# Designing a minibinder against IscU

This site on IscU, a NifU family protein of the SUF iron-sulfur assembly system, poses a mixed chemical problem. Hydrophobic side chains lie among acidic ones, so a binder must cover greasy surface without stranding charges away from water.

Target sequence: MSSDIYREIILDHYKNPRNYGKLEKPDLTSRDSNPLCGDVIEIQMVLDGNKIGAIKFNGEGCAISRAATSMLVEYIEGKPLDEVKEIDKGVILEMLGVGEVGPSRIKCALLGLKVLKMATYAHLGSKLSEEELREY

Starting binder, 75 residues: HLSESNLSPEERKILARYYAMRRRAERLKRLVEASKKGSKKRKALKKAYYKARDDAYKFYKENGKRLEKSFKEQQ

Structure prediction before any mutation:
Amino acid sequence: MSSDIYREIILDHYKNPRNYGKLEKPDLTSRDSNPLCGDVIEIQMVLDGNKIGAIKFNGEGCAISRAATSMLVEYIEGKPLDEVKEIDKGVILEMLGVGEVGPSRIKCALLGLKVLKMATYAHLGSKLSEEELREY
Amino acid sequence: HLSESNLSPEERKILARYYAMRRRAERLKRLVEASKKGSKKRKALKKAYYKARDDAYKFYKENGKRLEKSFKEQQ
Repeated sequence: MSSDIYREIILDHYKNPRNYGKLEKPDLTSRDSNPLCGDVIEIQMVLDGNKIGAIKFNGEGCAISRAATSMLVEYIEGKPLDEVKEIDKGVILEMLGVGEVGPSRIKCALLGLKVLKMATYAHLGSKLSEEELREY
Repeated sequence: HLSESNLSPEERKILARYYAMRRRAERLKRLVEASKKGSKKRKALKKAYYKARDDAYKFYKENGKRLEKSFKEQQ
């Protein structure tokens, strides 16, 4: 039995996504989709020096992808952009509750992180490893 | 698909405390949004918001691990 606390929090982020919408003049924009289910996530950021000054996301998706992205953008807002590099699958699954995401839903859970990392790495002049890309 | 009947009294207390911390953080975020862009007040409010948000997330993370551990030990 998984904890119903995690389910309550997932539902809250699905119904009331944090930082949802678009920015007027974003410095960074990235968008991607999950071809299997058609989920779409777009993330936009305004940078403040080396930090994320503002961040919003939008798109269409299942409860898991929206909740995960809502938690992620809330978590990273105001932090150094470099910290995005330290966020992996384990961090996302911890946000959602270990055991709340089965194997068939992992790609949904990671779509927002993929979008965030693609924007971040492109800006920083870095590359995602081929191993990490396969996880998305 | 949420089932409120599955929450123990302890879990209800944890959730209630978590949402109290969340409400404080979200109130601070609304004050940031209402403040003048570029002002010293807005900068101070952002700092307070980030701390309140991080405190709530730390509580969530620490109590989530305890609940998961408790369930496994009861198996």

All structures and binding outcomes here are predictions from modeled complexes, not measurements.

The binder presents two helices. The first runs past target Ile5 and Ile9 toward target Arg18 and Glu77. The second meets target Tyr6, Tyr75 and Met95, with target Glu74 and Glu94 alongside. Each variant is built on the best design so far, called the baseline, and compared with it. Residues belong to the binder unless labeled as the target's.

## Threonine in place of Tyr49, isoleucine in place of Arg53

Incorporating both second-helix changes is predicted to reduce affinity sharply. Tyr49 only grazes the target, whereas Arg53 hydrogen-bonds to the backbone of target Glu74 and Glu77. Isoleucine cannot do this, which may explain why no reliable pose emerges, although neither change is isolated.

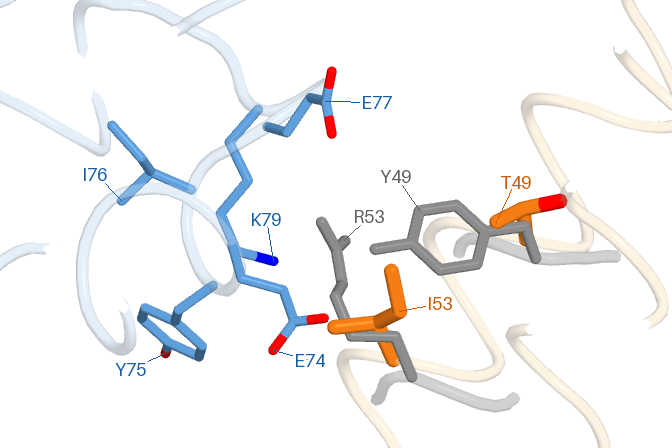
Thr49 and Ile53 (orange) in place of Tyr49 and Arg53 (gray), with target Glu74, Glu77 and Lys79 (blue). The close-ups each come from a single predicted structure, whose polar contacts are dashed; the discussion ignores those that don't recur across predictions.

## Methionine in place of Lys65

As a result of methionine in place of Lys65, predicted affinity is lost. The second-helix lysine forms a salt bridge with target Glu94. Methionine has similar reach but finds no lasting partner, probably because it lacks the charge.

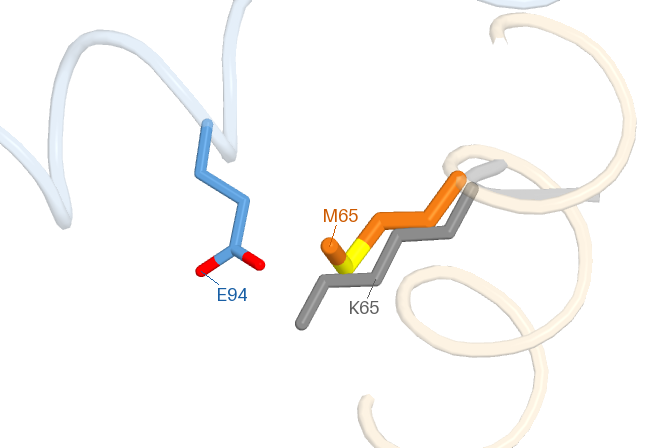
Methionine in place of Lys65, with target Glu94.

## Arginine in place of Tyr18, leucine in place of Tyr57

Put simply, this pair is expected to make the binder stick far less tightly. Tyr18 rests on target Ile9, and Tyr57 on target Tyr75 and Met95. The variant cannot be placed with confidence, perhaps because each helix gives up a broad packing surface.

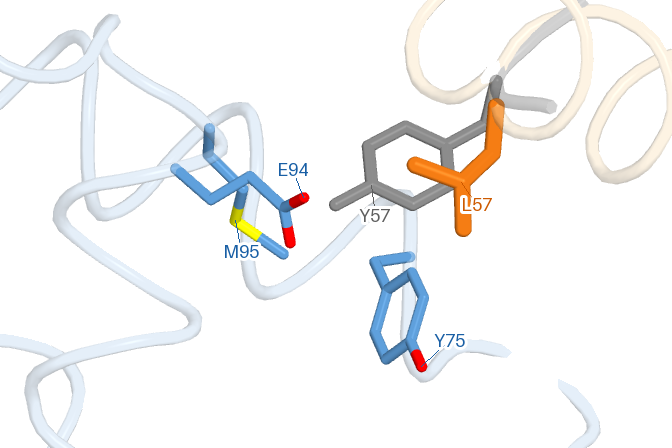
Leucine in place of Tyr57, overlaid on the earlier pose, with target Tyr75, Glu94 and Met95.

## Isoleucine in place of Tyr18

Assessed with isoleucine in place of Tyr18, the binder falls far below the baseline in predicted affinity. The side chain moves from target Ile9 to target Ile5, and the pose shifts. Tyr19 gains a hydrogen bond to target Glu8, but Leu7, Glu11 and Leu15 lose contacts. Hydrophobicity alone apparently cannot replace the ring's reach.

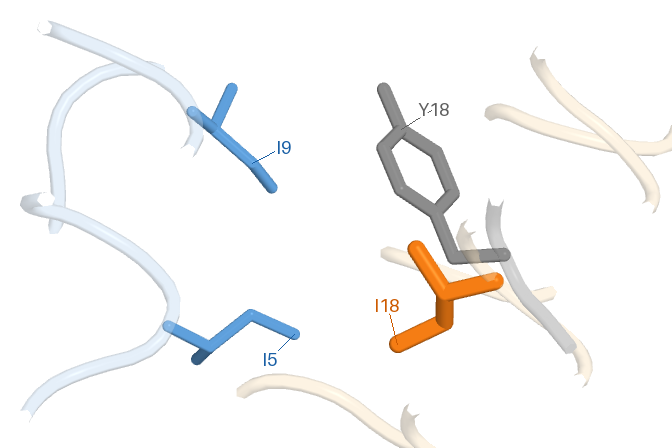
Isoleucine in place of Tyr18, with target Ile5 and Ile9.

## Phenylalanine in place of Tyr49

Incorporating phenylalanine in place of Tyr49 is predicted to reduce affinity. Tyrosine brushes target Glu74 and Glu77, and phenylalanine still brushes the latter. Such marginal contacts do not explain the loss.

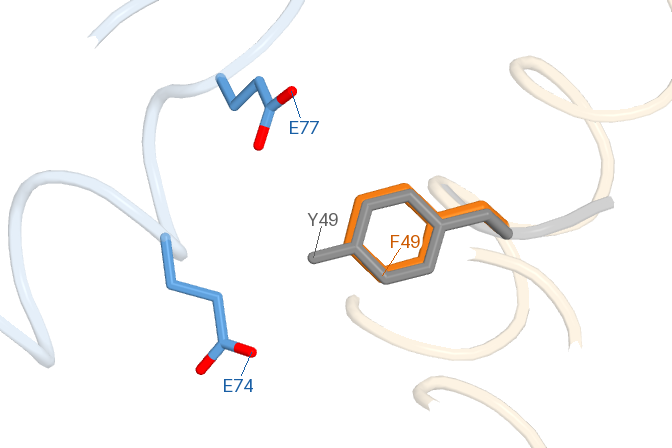
Phenylalanine in place of Tyr49, with target Glu74 and Glu77.

## Glutamate in place of Asp54

As a result of glutamate in place of Asp54, much predicted affinity is lost. Aspartate on the second helix pairs with target Lys79, while the variant has no dependable pose. Since charge is conserved, the extra methylene may be hard to accommodate.

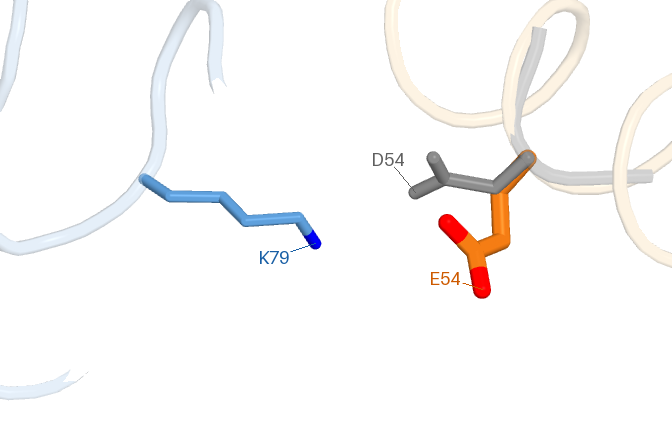
Glutamate in place of Asp54, with target Lys79.

## Tyrosine in place of Leu15

Put simply, tyrosine here makes the modeled binder stick much less tightly. Leu15, on the first helix, lies against target Glu8 and Ile9, while tyrosine meets target Ile5 and Ile9. Glu11 leaves target Ile5, and Glu68 loses its hydrogen bond to target Tyr6, suggesting that the bulkier ring disturbs both helices' fit.

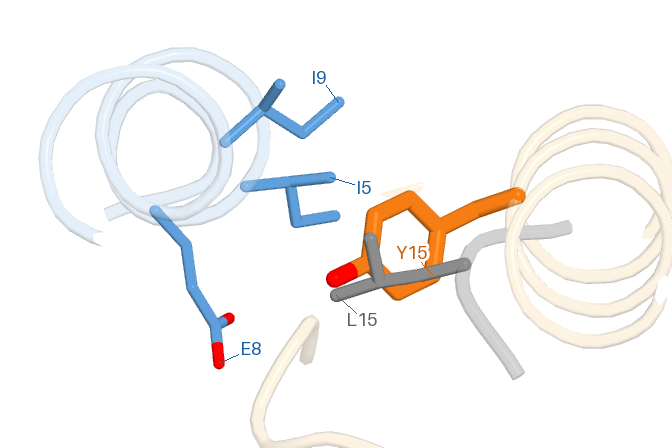
Tyrosine in place of Leu15, with target Ile5, Glu8 and Ile9.

## Glutamine in place of Glu11, glutamate in place of Tyr18

Assessed with both first-helix changes, the binder is predicted to underperform the baseline badly. The original residues cover target Ile5 and Ile9, respectively, and no convincing pose remains. A carboxylate facing hydrophobic target Ile9 is a plausible cause, though the glutamine may contribute.

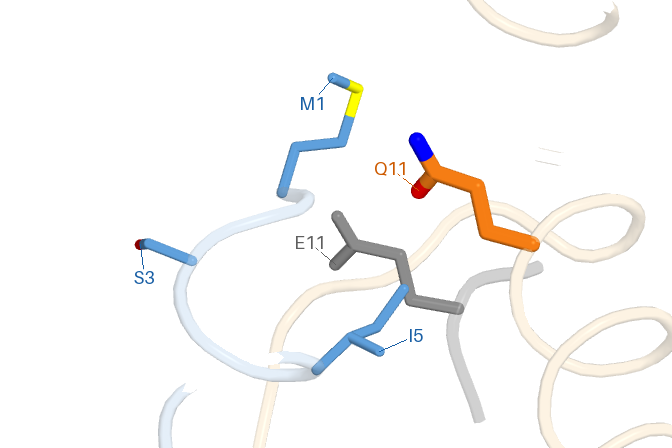
Glutamine in place of Glu11, with target Met1, Ser3 and Ile5.

## Glutamate in place of Leu15

Incorporating glutamate in place of Leu15 is expected to reduce affinity greatly. Contact moves from target Glu8 and Ile9 to target Ile5. The salt bridge to target Glu94 and Glu68's hydrogen bond to target Tyr6 disappear, while Glu26 nears like-charged target Asp12. Repulsion from this acidic target helix may be responsible.

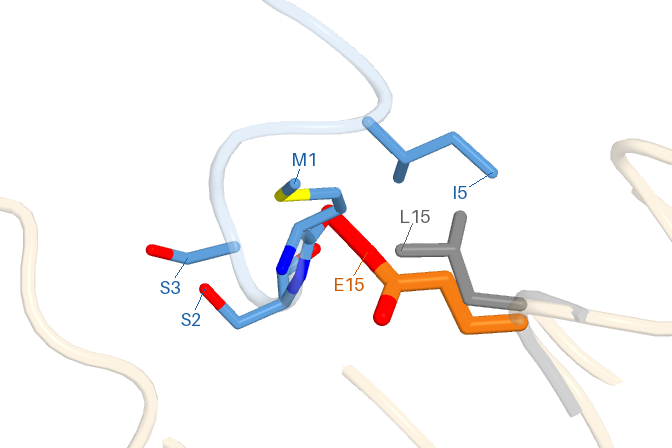
Glutamate in place of Leu15, with the old binder overlaid on the new pose beside target Met1, Ser2, Ser3 and Ile5.

## Phenylalanine in place of Tyr60

As a result of phenylalanine in place of Tyr60, predicted affinity is neither gained nor lost. This second-helix ring stays against target Tyr6 and Ile9 but gives up its packing and backbone hydrogen bond with target Met95. The Lys65 salt bridge and Glu68's hydrogen bond to target Tyr6 also go. The ring seems more important than its hydroxyl, and the baseline keeps tyrosine.

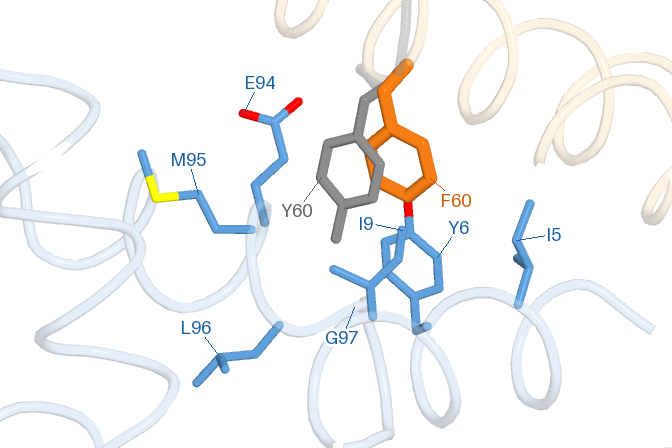
Phenylalanine in place of Tyr60, with target Tyr6, Ile9 and Met95.

## Proline in place of Tyr50

Put simply, proline here is predicted to loosen binding greatly. Tyr50 lies over target Glu77 and Gly78, and the variant finds no trustworthy pose. Proline removes both the aromatic ring and a backbone hydrogen-bond donor, so lost packing or a distorted second helix could be the cause.

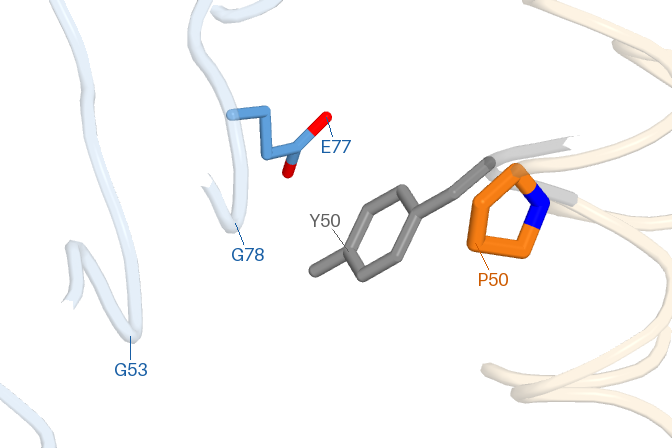
Proline in place of Tyr50, with target Gly53, Glu77 and Gly78.

## Methionine in place of Leu7, arginine in place of Lys65

Assessed with both changes, the binder is predicted to perform like the baseline. Loop residue 7 keeps target Asp4 and adds target Ile5, while Leu15 leaves target Glu8. Arginine preserves the salt bridge with target Glu94, suggesting that either cation serves. Neither change is kept.

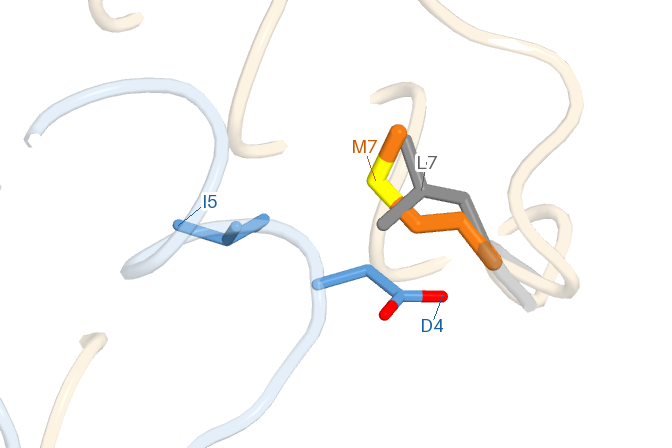
Methionine in place of Leu7, with target Asp4 and Ile5.

## Methionine in place of Leu2

Incorporating methionine in place of Leu2 is not expected to alter affinity appreciably. This loop leucine only skims target Glu8, and methionine makes no persistent contact, so little seems at stake. The starting design remains the baseline.

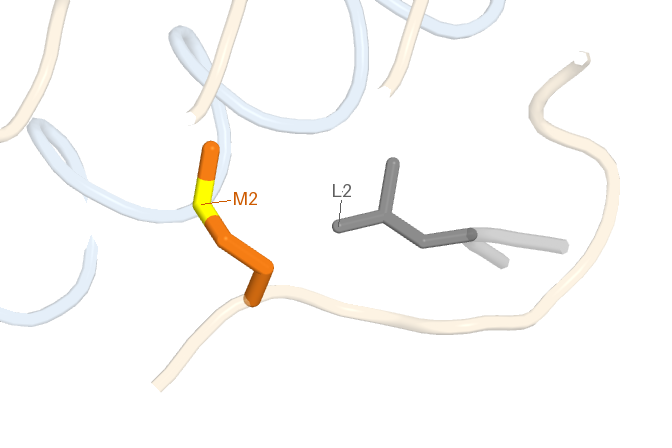
Methionine in place of Leu2, with the old binder overlaid on the new pose and no target residue near enough to draw.

## Tyrosine in place of Phe59, isoleucine in place of Lys61

As a result of these second-helix changes, predicted affinity is gained. Neither ring at position 59 holds a target contact, and isoleucine lies against target Glu94 as lysine did. Glu11 also approaches like-charged target Asp4, so the contacts offer no clear explanation. Isoleucine might provide a firmer nonpolar surface, but neither change can be credited alone. Both enter the baseline.

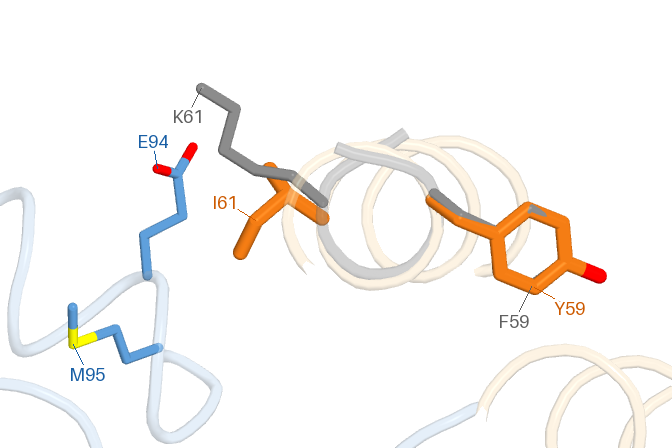
Tyrosine in place of Phe59 and isoleucine in place of Lys61, with target Glu94 and Met95.

## Asparagine in place of Leu15, methionine in place of Tyr57

Put simply, this pair makes the modeled binder stick less tightly than the new baseline. Methionine retains contact with target Tyr75 and Met95, while asparagine trades target Glu8 and Ile9 for target Ile5. Tyr19 leaves target Asp12, although Asp54 pairs with target Lys79 and Ile61 reaches target Met95. Either added polarity at position 15 or the missing ring could outweigh those gains.

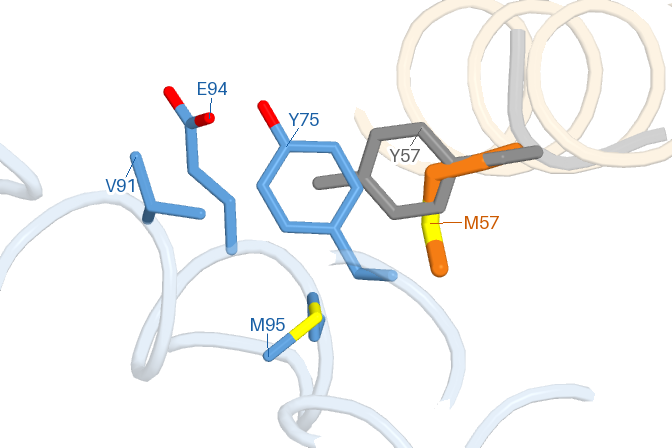
Methionine in place of Tyr57, with target Tyr75, Val91 and Met95.

## Alanine in place of Leu15, isoleucine in place of Lys29

Assessed with both first-helix changes, the binder falls far short of the baseline in predicted affinity. Alanine touches target Ile5 instead of target Glu8 and Ile9. Isoleucine forfeits lysine's hydrogen bond to target Asn19 and salt bridge with target Glu77. Both losses may matter, but their shares are unknown.

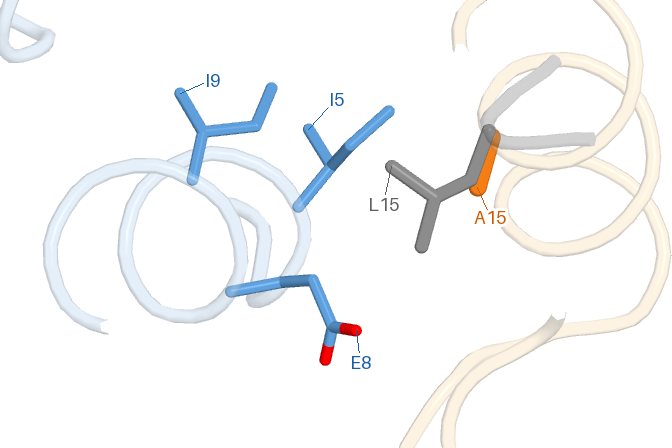
Alanine in place of Leu15, with target Ile5, Glu8 and Ile9.

## Asparagine in place of Tyr49

Incorporating asparagine in place of Tyr49 leaves predicted affinity about the same. Faint contacts with target Glu74 and Glu77 vanish, as does Glu26's salt bridge with target Arg18. The ring appears dispensable, which leaves the phenylalanine result unexplained. Tyr49 stays.

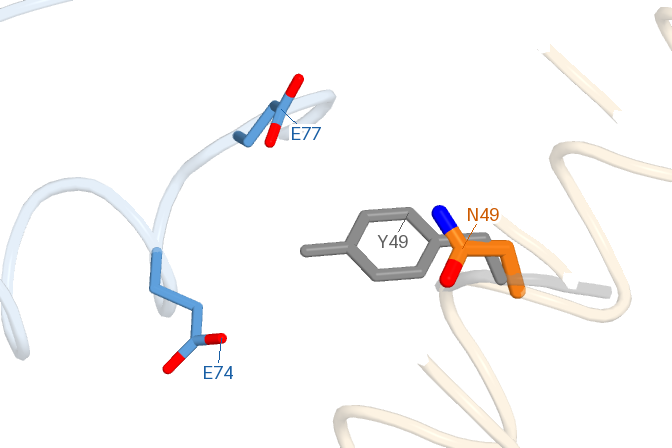
Asparagine in place of Tyr49, with target Glu74 and Glu77.

## Alanine in place of Gly64

As a result of alanine in place of Gly64, predicted affinity is gained. Glycine scarcely reaches target Tyr6, whereas alanine sits against it. Tyr60 gains target Ile5, and Tyr19 loses target Ile9. Glu11 and Arg53 no longer lie near the like charges of target Asp4 and Lys79. The methyl group plausibly fills a small gap and steadies the second helix. Ala64 joins the baseline.

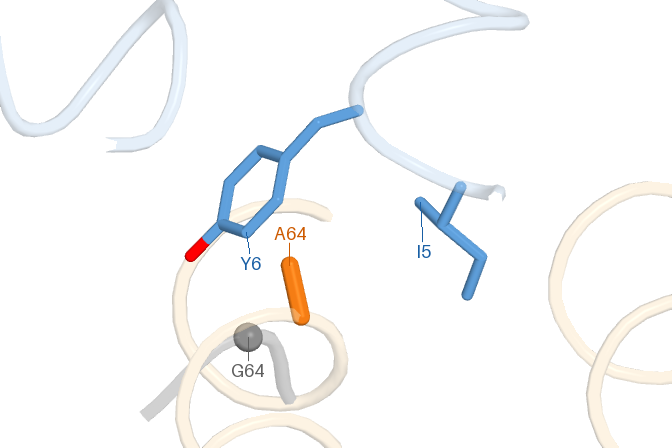
Alanine in place of Gly64, with target Ile5 and Tyr6.

## Tyrosine in place of Phe71

Put simply, tyrosine here is expected to leave the binder sticking much as before. Near the second helix's end, phenylalanine touches target Met1 and Ser2. Tyrosine keeps only the former, and Glu11 again nears target Asp4. The hydroxyl seems to add nothing and is not retained.

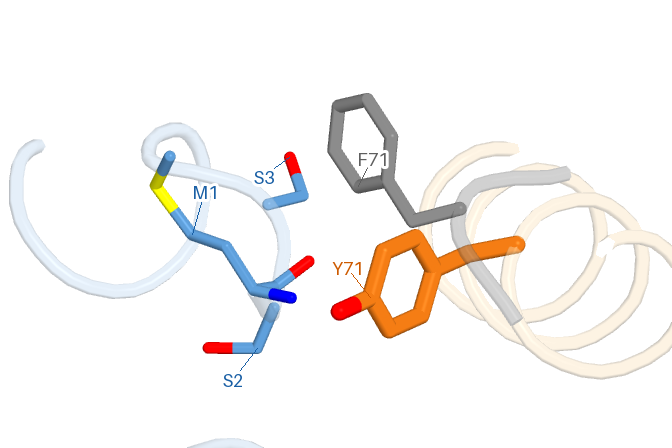
Tyrosine in place of Phe71, with target Met1, Ser2 and Ser3.

## The resulting design

The best design carries tyrosine in place of Phe59, isoleucine in place of Lys61 and alanine in place of Gly64. Its predicted binding is far better than the starting design's.

Final sequence: HLSESNLSPEERKILARYYAMRRRAERLKRLVEASKKGSKKRKALKKAYYKARDDAYKYYIENAKRLEKSFKEQQ

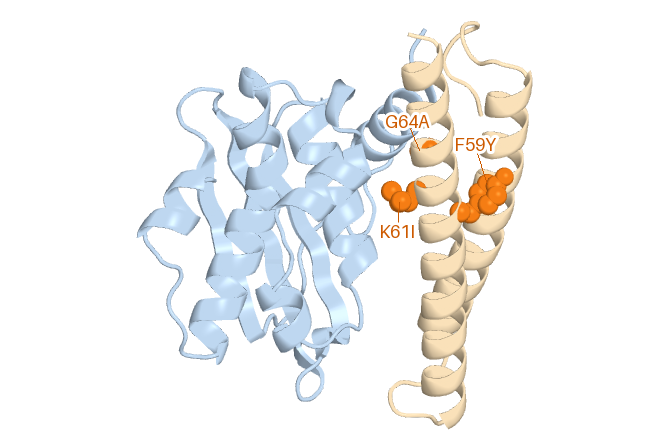
The final complex, with the target pale blue, the binder pale orange and the changed side chains as orange spheres.

## What this target wants from a binder

The predictions favor closely fitted hydrophobic cover for target Ile5, Tyr6 and Ile9. This means leucine at binder position 15, tyrosine at 18, an aromatic ring at 60 and a small methyl group at 64. Tyr57 covers target Tyr75 and Met95, and Tyr50 covers target Glu77 and Gly78, although the evidence for these rings comes only from paired changes or proline. Ile61, beside target Glu94, is favored together with Tyr59.

Around this patch, the favored models meet the target's acidic residues with cations. Arg22 pairs with target Glu74, Lys29 with target Glu77, and lysine or arginine at 65 with target Glu94, while Arg53 hydrogen-bonds to the target backbone.

The predictions discourage an acid or a bulky ring at position 15, removal of the ring at 18, methionine at 65 and proline at 50. Even conservative changes call for care, since glutamate at 54 and phenylalanine at 49 both lower predicted affinity.